# Substitutions in a minibinder against an RNA polymerase sigma factor

Our target is an RNA polymerase sigma factor of the TIGR02999 family.

Target sequence: MPRTDLPEVDELLAKWGAGDREALRALIPLIYEELRRVARQQLRRALSPHTLQTTALVHEAYMRLHHQFRGQFQNKSHFIAVCALLMRQILVGYEREKRAAKRGGGVRNCTLEDVHAVMQGRPVDLLDLDRALTELSNLDAEQARIVELRFFGGFSIEETAEVVGISPATVKRHWSTARVWLYQQLCGKAHA

Starting binder: MSEKISRESLRREVARLERNGVAPDIIDFVVYLLENADESEFPEIRSLVPYVIERSREYRREEQ

Computed backbone of the complex, before any changes:
């Protein structure tokens, strides 16, 4: 027999998608906790400080979940992956508006410290990374998804493997390859 | 200590959300947040309900 922890969440997600408001109420503590965890992870990884507080980011992400997905989630892992995606989109949108108001971006020389930050998942310029991720997605959507989950979502290798549907060993290889590619994009742009 | 939301204030905010057409699923999440917010988050929480109302209106317009 399956363990009750994971099947209970998955069953509640299915009921929420079917319109069961009591299932949603049972899920809300989990939804809130996971959205806060992802929001804190993404705010820590942003190169520029954001004035958008964790509470506002969590609530905006919840509203997008509701309106775009209407509670239609296959399982807990799918739900968490969508949360990470939506929060990245909100932060990128906010950063774009902030930079448009200042009429400038942070263009600078690529350094060994920038390479090290990308390799270790420390803060980088969010807009530069978003542009590179968009290009990576056009070349290899799976690698771009792995970067999004690992870097923005804070997912472990194993969690990422479950969401993407590939082995942990494959996630590890793709993550390593994608980080090297991202280095080339970020440093090549700075030298250009 | 800073202000905490009372049951009566919570009922007023729920009624406000309902009057402005906010979806029940969104109201349930707002209620949980208001009941469980850290005191350090309280200043942001005061602006939460107007924010939710305005964003809900924008989403309804987009769905049309």
């Amino acid at each position: 027999m399956p363990r009750t922890d994971l099947p209970e969440v998955d069953e509640l997600l299915a009921k929420w998608g079917a319109g069961d408001r009591e299932a949603l109420r049972a899920l809300i503590p989990l939804i809130y906790e996971e959205l806060r965890r992802v929001a804190r992870q993404q705010l820590r990884r942003a190169l520029s400080p954001h004035t958008l507080q964790t509470t506002a980011l969590v609530h905006e992400a919840y509203m997008r979940l509701h309106h775009q997905f209407r509670g239609q989630f296959q399982n807990k892992s799918h739900f968490i992956a969508v949360c990470a995606l939506l929060m990245r989109q909100i932060l990128v949108g906010y950063e774009r508006e902030k930079r448009a108001a200042k009429r400038g971006g942070g263009v600078r020389n690529c350094t060994l410290e920038d390479v090290h930050a990308v390799m270790q998942g420390r803060p980088v310029d969010l807009l530069d990374l978003d542009r590179a991720l968009t290009e990576l997605s056009n070349l290899d959507a799976e690698q771009a998804r792995i970067v999004e989950l690992r870097f923005f979502g804070g997912f472990s290798i194993e969690e990422t493997a479950e969401v993407v549907g590939i082995s942990p060993a494959t996630v590890k290889r793709h993550w390593s390859t994608a980080r090297v590619w991202l280095y080339q994009q970020l440093c090549g742009k700075a030298h250009a | 200590m800073s202000e905490k939301i009372s049951r009566e204030s919570l009922r007023r905010e729920v009624a406000r959300l309902e009057r402005n057409g906010v979806a029940p699923d969104i109201i349930d999440f707002v209620v949980y947040l208001l009941e469980n917010a850290d005191e350090s988050e309280f200043p942001e929480i005061r602006s939460l309900v107007p924010y939710v109302i305005e964003r809900s209106r924008e989403y309804r317009r987009e769905e049309q």

Every complex we discuss is a computed model, and every binding outcome is a prediction rather than a measurement.

## Ile26 to Val, Tyr32 to Thr, Val52 to Ile

Our starting binder is the first parent sequence. On its second helix, Ile26 touches target Met63 and His66, and Tyr32 touches target Ile28, Pro29 and Tyr32. On its third, Val52 meets target His59.

Per the model, binding moves sharply downward, and no reliable complex emerges. Shrinking two interface side chains may give up too much nonpolar surface.

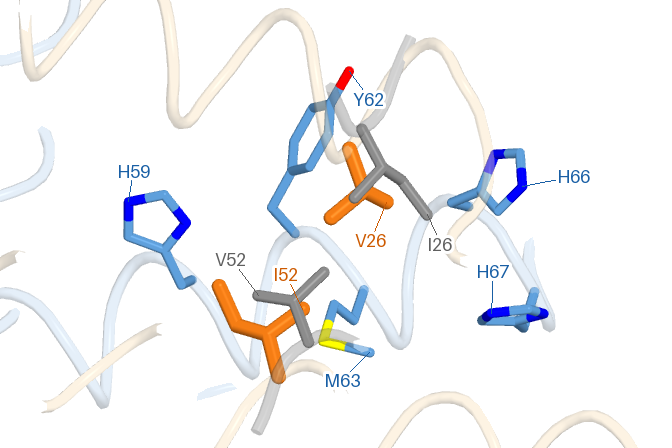
Ile26 to Val and Val52 to Ile near target His59, Met63 and His66, with old side chains gray, new ones orange and target residues blue. The close-ups each come from a single predicted structure, whose polar contacts are dashed; the discussion ignores those that don't recur across predictions.

## Asp25 to Gln, Phe29 to Leu, Ser56 to Asn

Binder Asp25 hydrogen-bonds to target Trp16 and Tyr62 and touches Leu24 and His66. Phe29 lies among target Ile28, Tyr32, Val58, His59 and Tyr62, while Ser56 grazes Met63.

Predicted affinity stands far above that of the parent sequence, so we carry all three substitutions forward. Gln25 keeps only Leu24 and His66, Leu29 loses just Val58, and Asn56 remains peripheral. Binder Ile26 now reaches target Tyr62, and binder Glu44 bonds to the backbone of target Thr55. Perhaps leucine seats the helix better, or a neutral residue suits position 25; we cannot separate them.

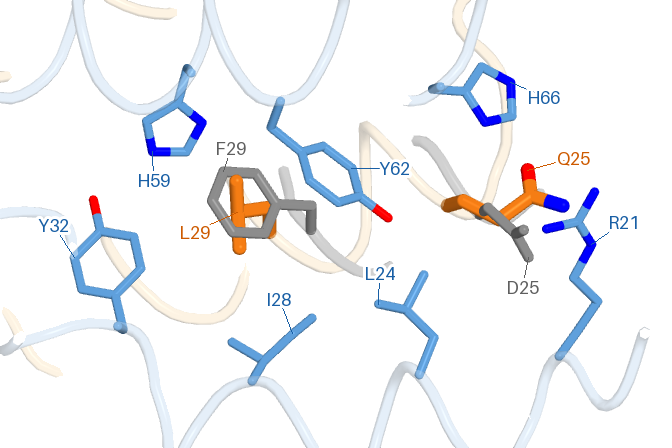
Phe29 to Leu and Asp25 to Gln, with target Leu24, Ile28, Tyr32, His59, Tyr62 and His66.

## Leu29 to Tyr, Val30 to Ile

Binder Leu29 sits against target Ile28, Tyr32, His59 and Tyr62, and neighboring Val30 also touches His59.

If we apply both substitutions, predicted binding will fall steeply. Tyr29 loses His59, and Ile30 only brushes it. The extra bulk probably fits poorly here.

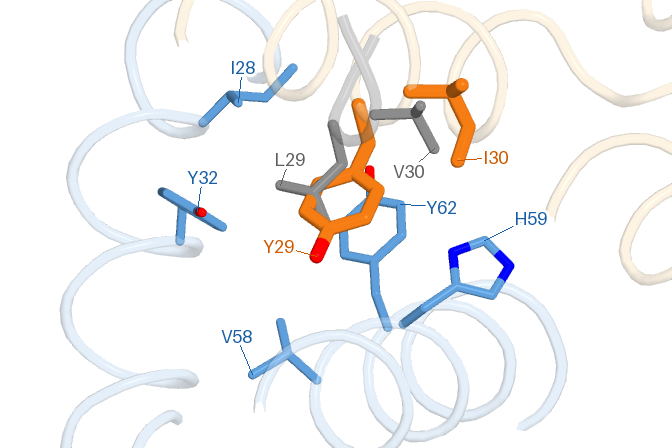
Leu29 to Tyr and Val30 to Ile, with target Ile28, Tyr32, His59 and Tyr62.

## Ile26 to Leu, Asp28 to Trp

Binder Ile26 rests on target Tyr62, Met63 and His66, while Asp28 forms a salt bridge with target Arg25.

One would expect this variant to bind far more weakly than the parent sequence. Its placement is uncertain, but tryptophan cannot supply the salt bridge, and leucine's different branching may matter too.

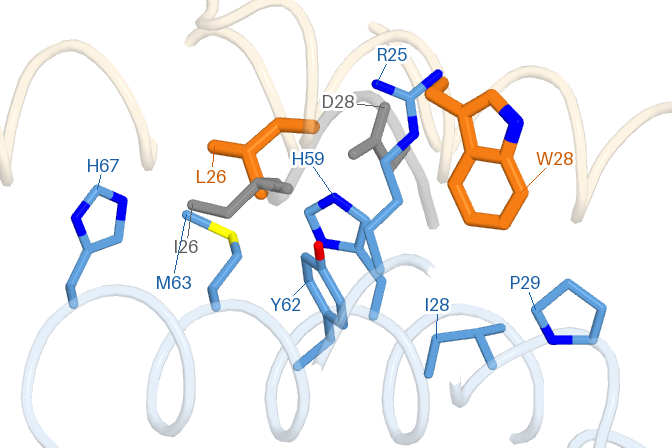
Ile26 to Leu and Asp28 to Trp, with target Arg25, Tyr62 and Met63.

## Glu44 to Pro, Leu48 to Ser

On the binder's third helix, Glu44 touches target Gln53 and hydrogen-bonds to Thr54 and Thr55. Leu48 covers target Thr55 and His59.

Modeled binding moves a long way down. Pro44 makes only glancing contact, and Ser48 trades packing for a hydrogen bond to His59. Lost nonpolar cover could explain this, as could proline straining the helix.

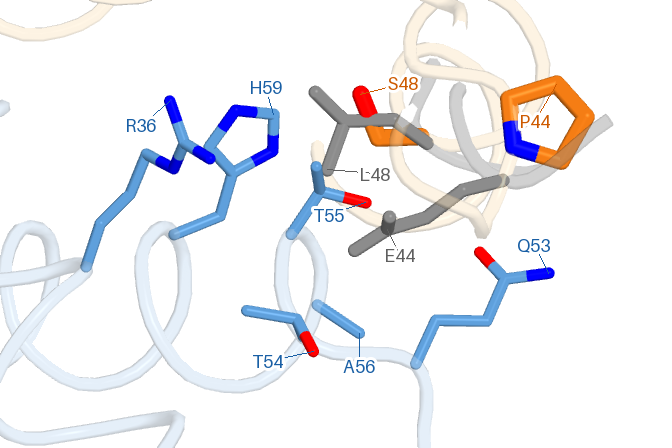
Glu44 to Pro and Leu48 to Ser, with target Gln53, Thr54, Thr55 and His59.

## Gln25 to Asn, Leu33 to Gln, Tyr59 to Asp

Binder Gln25 touches target Leu24 and His66, and Leu33 meets target Tyr32 and Thr55. Binder Tyr59 lies along target Met63, Arg64 and His67, hydrogen-bonding to Glu60 and Arg64.

Computed affinity stands far below that of the parent sequence, with no dependable docking. Two large packing residues turn polar, which plausibly weakens both helices' hold.

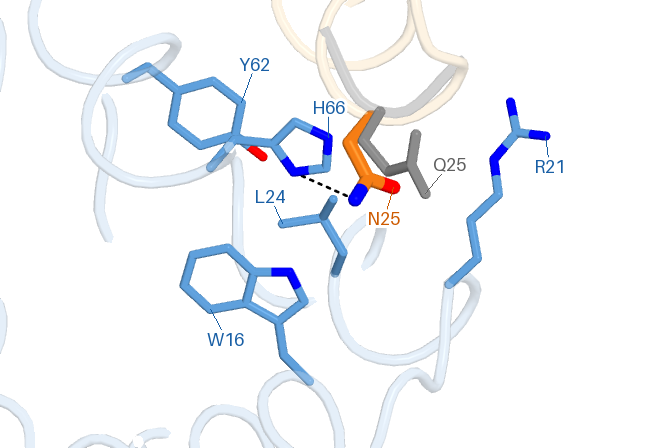
Gln25 to Asn, with target Leu24, Tyr62 and His66.

## Gln25 to Tyr, Val52 to Leu

Again we start from binder Gln25, against target Leu24 and His66, now alongside Val52, against target Met63.

With both enlarged, predicted binding will go down. Tyr25 leaves Leu24 and gains Tyr62 and Met63, and Leu52 adds His59. But binder Ile26 loses target Tyr62 and His66, so the new contacts seem to come at a neighbor's expense.

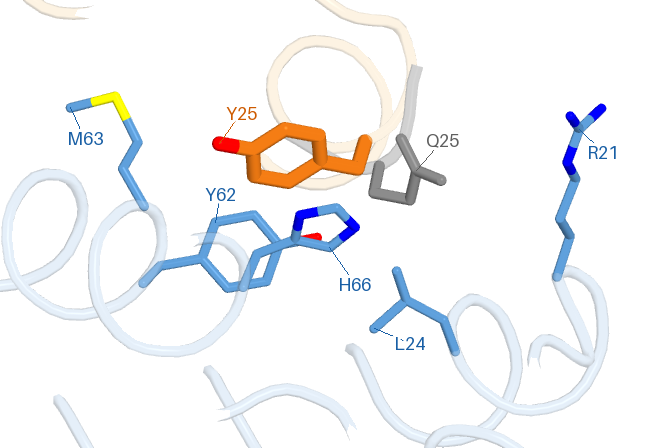
Gln25 to Tyr, with target Leu24, Tyr62, Met63 and His66.

## Glu44 to Asp, Val52 to Thr, Glu63 to Trp

Binder Glu44 bonds to target Thr54 and Thr55, Val52 touches target Met63, and Glu63 hydrogen-bonds to target His67.

We would expect much weaker binding than from the parent sequence. Asp44 has no stable partner, Thr52 bonds to His59, and Trp63 leans on Gln68. Binder residues 26, 29 and 30 all lose contacts, suggesting an unfavorable shift of the second helix.

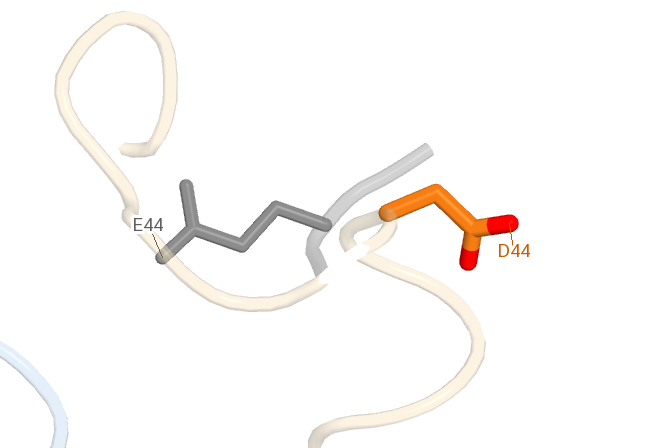
Glu44 to Asp, with the old binder laid onto the new pose and no target residue close enough to draw.

## Glu44 to Asn, Arg55 to Asn

Binder Glu44 sits by target Gln53, Thr54 and Thr55. Arg55 lies against target Met63 and forms a salt bridge with Glu60.

The model moves binding sharply downward and cannot place the binder with confidence. Asparagine has neither arginine's charge nor its reach, so losing the Glu60 pairing is a likely cost.

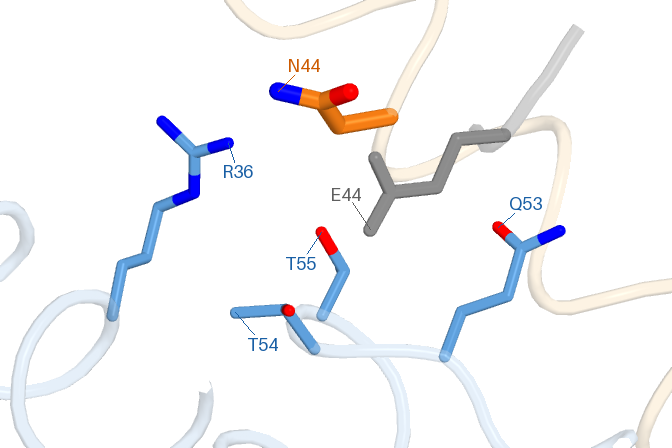
Glu44 to Asn, with target Arg36, Gln53, Thr54 and Thr55.

## Glu44 to Pro, Glu62 to His

Binder Glu44 hydrogen-bonds to target Thr54 and Thr55, whereas Glu62 only skims target Gln68.

Predicted affinity stands far beneath that of the parent sequence, and the pose is unresolved. Proline, which lacks a backbone amide hydrogen, may disturb the helix, though His62 could contribute.

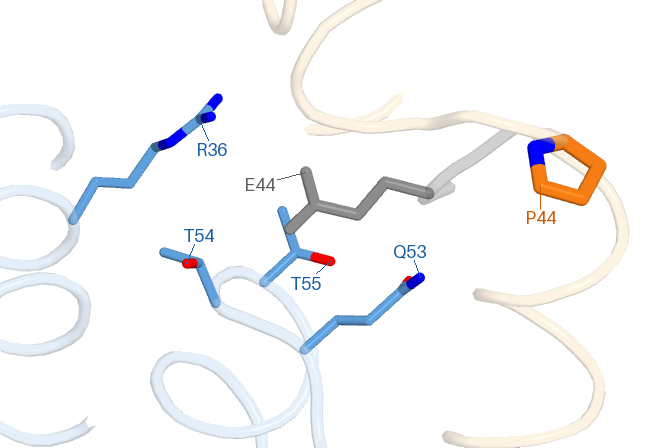
Glu44 to Pro, with the variant laid onto the earlier design's pose beside target Gln53, Thr54 and Thr55.

## Val52 to Arg, Glu62 to Tyr

Binder Val52 sits against target Met63, and Glu62 is at the fringe, near target Gln68.

If we change both, predicted binding will drop heavily. No trustworthy complex forms, perhaps because a long, charged arginine is hard to accommodate in valine's place.

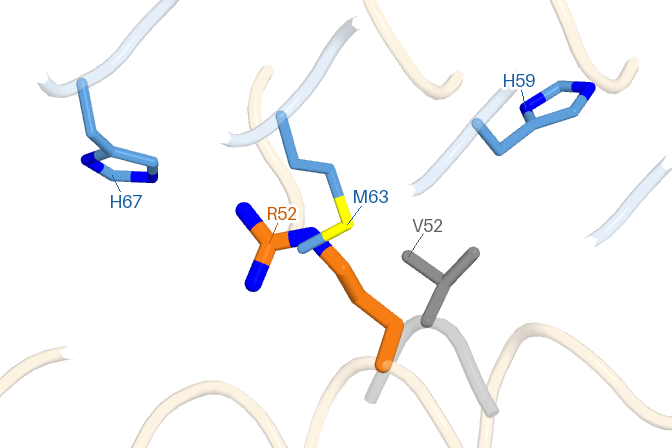
Val52 to Arg, with the variant laid onto the earlier design's pose beside target His59, Met63 and His67.

## Glu41 to His, Glu44 to Asn

Binder Glu41 forms a salt bridge with target Arg36, next to Glu44's hydrogen bonds with target Thr54 and Thr55.

One would expect this variant to bind about as tightly as the parent sequence, which we keep. His41 merely brushes Arg36, and Asn44 grazes Gln53. These polar contacts look dispensable, perhaps because water competes for them. That points toward Arg55 as the costly loss in the earlier Asn44 design.

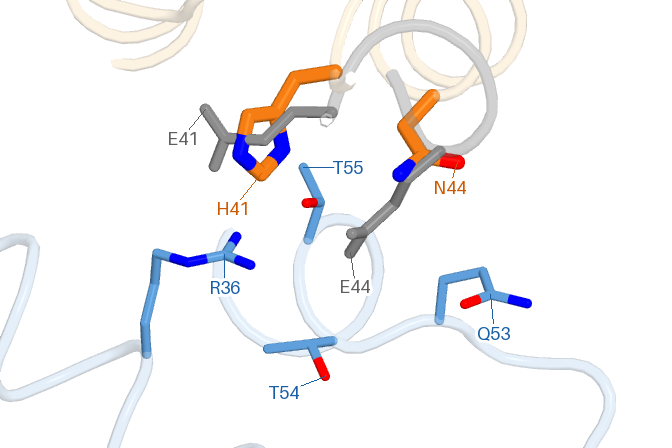
Glu44 to Asn and Glu41 to His, with target Arg36, Gln53, Thr54 and Thr55.

## Ile26 to Thr, Ser47 to Asp

Binder Ile26 meets target Tyr62, Met63 and His66; Ser47 has no consistent partner.

Per the model, binding moves far downward, leaving no credible pose. Threonine is branched like isoleucine but smaller and polar, so it probably covers this patch poorly. The added charge at 47 might also matter.

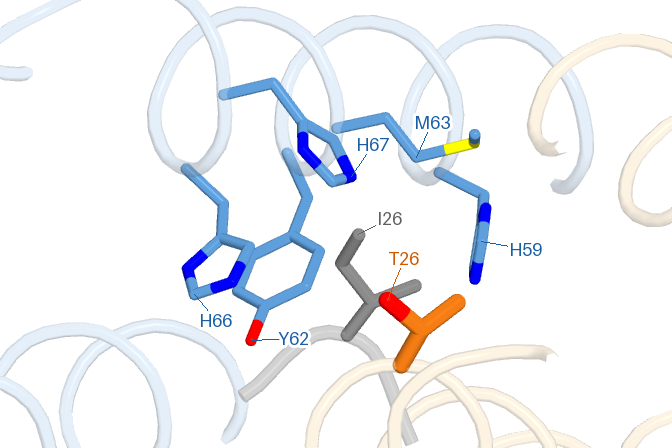
Ile26 to Thr, with target Tyr62, Met63 and His66.

## Glu44 to Gln, Arg55 to Val

Binder Glu44 bonds to target Thr54 and Thr55, and Arg55 pairs with target Glu60 while touching Met63.

Predicted affinity stands far below that of the parent sequence, and the docking is unreliable. Since position 44 can tolerate a neutral amide, the missing arginine is the likelier cause.

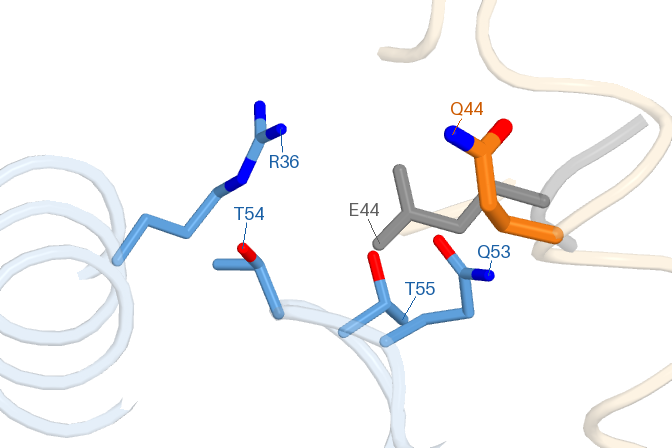
Glu44 to Gln, with target Arg36, Gln53, Thr54 and Thr55.

## Ile26 to Asn, Glu44 to Asp

We return to binder Ile26, on target Tyr62, Met63 and His66, and Glu44, by target Gln53, Thr54 and Thr55.

If both are replaced, modeled binding will fall sharply. Asn26 abandons its patch to hydrogen-bond with target His59, and Asp44 finds no lasting contact. Binder Leu29 and Val30 lose packing too, which the new bond apparently cannot repay.

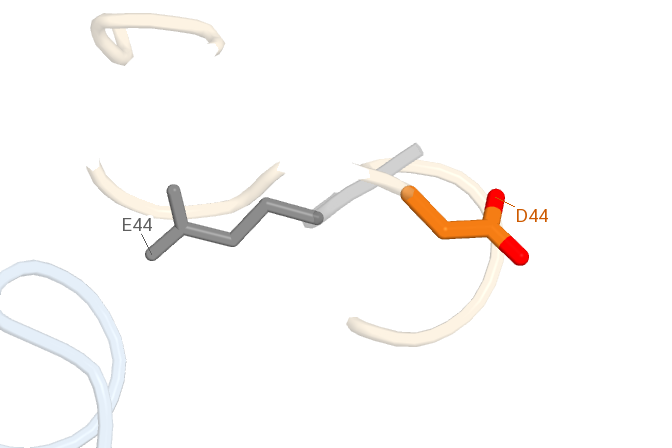
Glu44 to Asp, with the old binder laid onto the new pose and no target residue near enough to show.

## Leu33 to Phe, Tyr51 to Met

Binder Leu33 touches target Tyr32 and Thr55. Tyr51 lies against target Leu52, Ala56 and Glu60, hydrogen-bonding to Glu60 and Tyr94.

One would expect tighter binding than from the parent sequence, and we keep both substitutions. Phe33 retains leucine's partners, and Met51 touches Ala56 and Glu60. Binder Arg55 now bonds to target Tyr94 and no longer sits close to the like-charged Arg64. Phenylalanine may cover more surface, or flexible methionine may let the arginine settle; neither is tested alone.

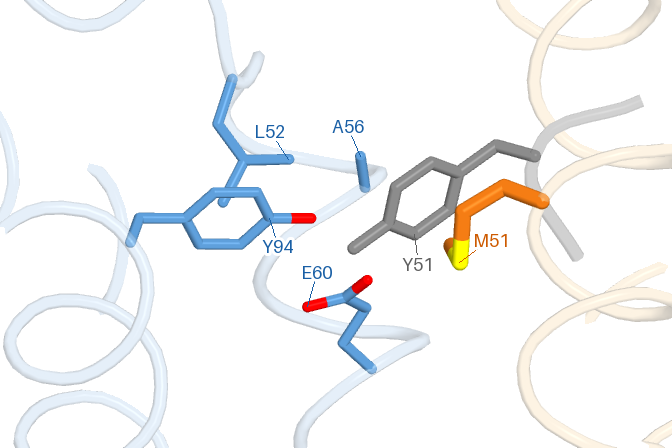
Tyr51 to Met, with target Leu52, Ala56, Glu60 and Tyr94.

## What this target wants

That last design is our best, with a confidently modeled interface and predicted binding far stronger than at the start. It carries Gln25, Leu29, Phe33, Met51 and Asn56.

Final binder: MSEKISRESLRREVARLERNGVAPQIIDLVVYFLENADESEFPEIRSLVPMVIERNREYRREEQ

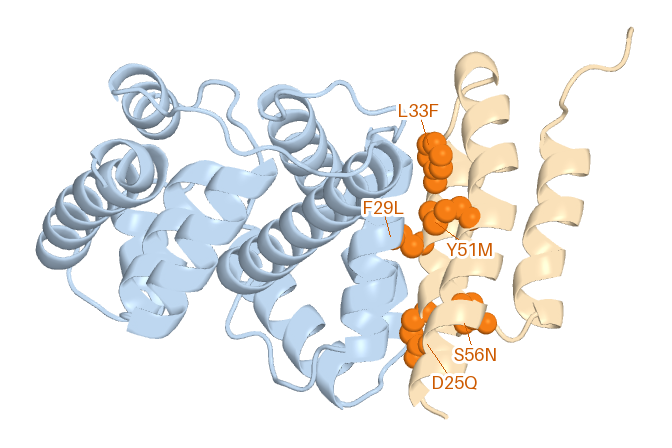
The final complex, with the target pale blue, the binder pale orange and side chains that differ from the start as orange spheres.

Because substitutions always come in groups, our advice on single positions is inference. On the binder's second helix, the predictions favor well-fitted nonpolar side chains: Ile26 against target Tyr62, Met63 and His66, Leu29 and Val30 against target His59, and aromatics at 32 and 33 around target Tyr32. Neutral Gln25 and acidic Asp28, facing target Arg21 and Arg25, complete that surface.

On the third helix, they favor Leu48, Met51, a compact Val52 and Tyr59 along the target's Ala56 to His67 stretch, with Arg55 answering target Glu60. The acids at 41 and 44 appear more negotiable.

They disfavor polar replacements for packing residues, extra bulk at 29 and 52, proline at 44, and giving up the charge at 28 or 55.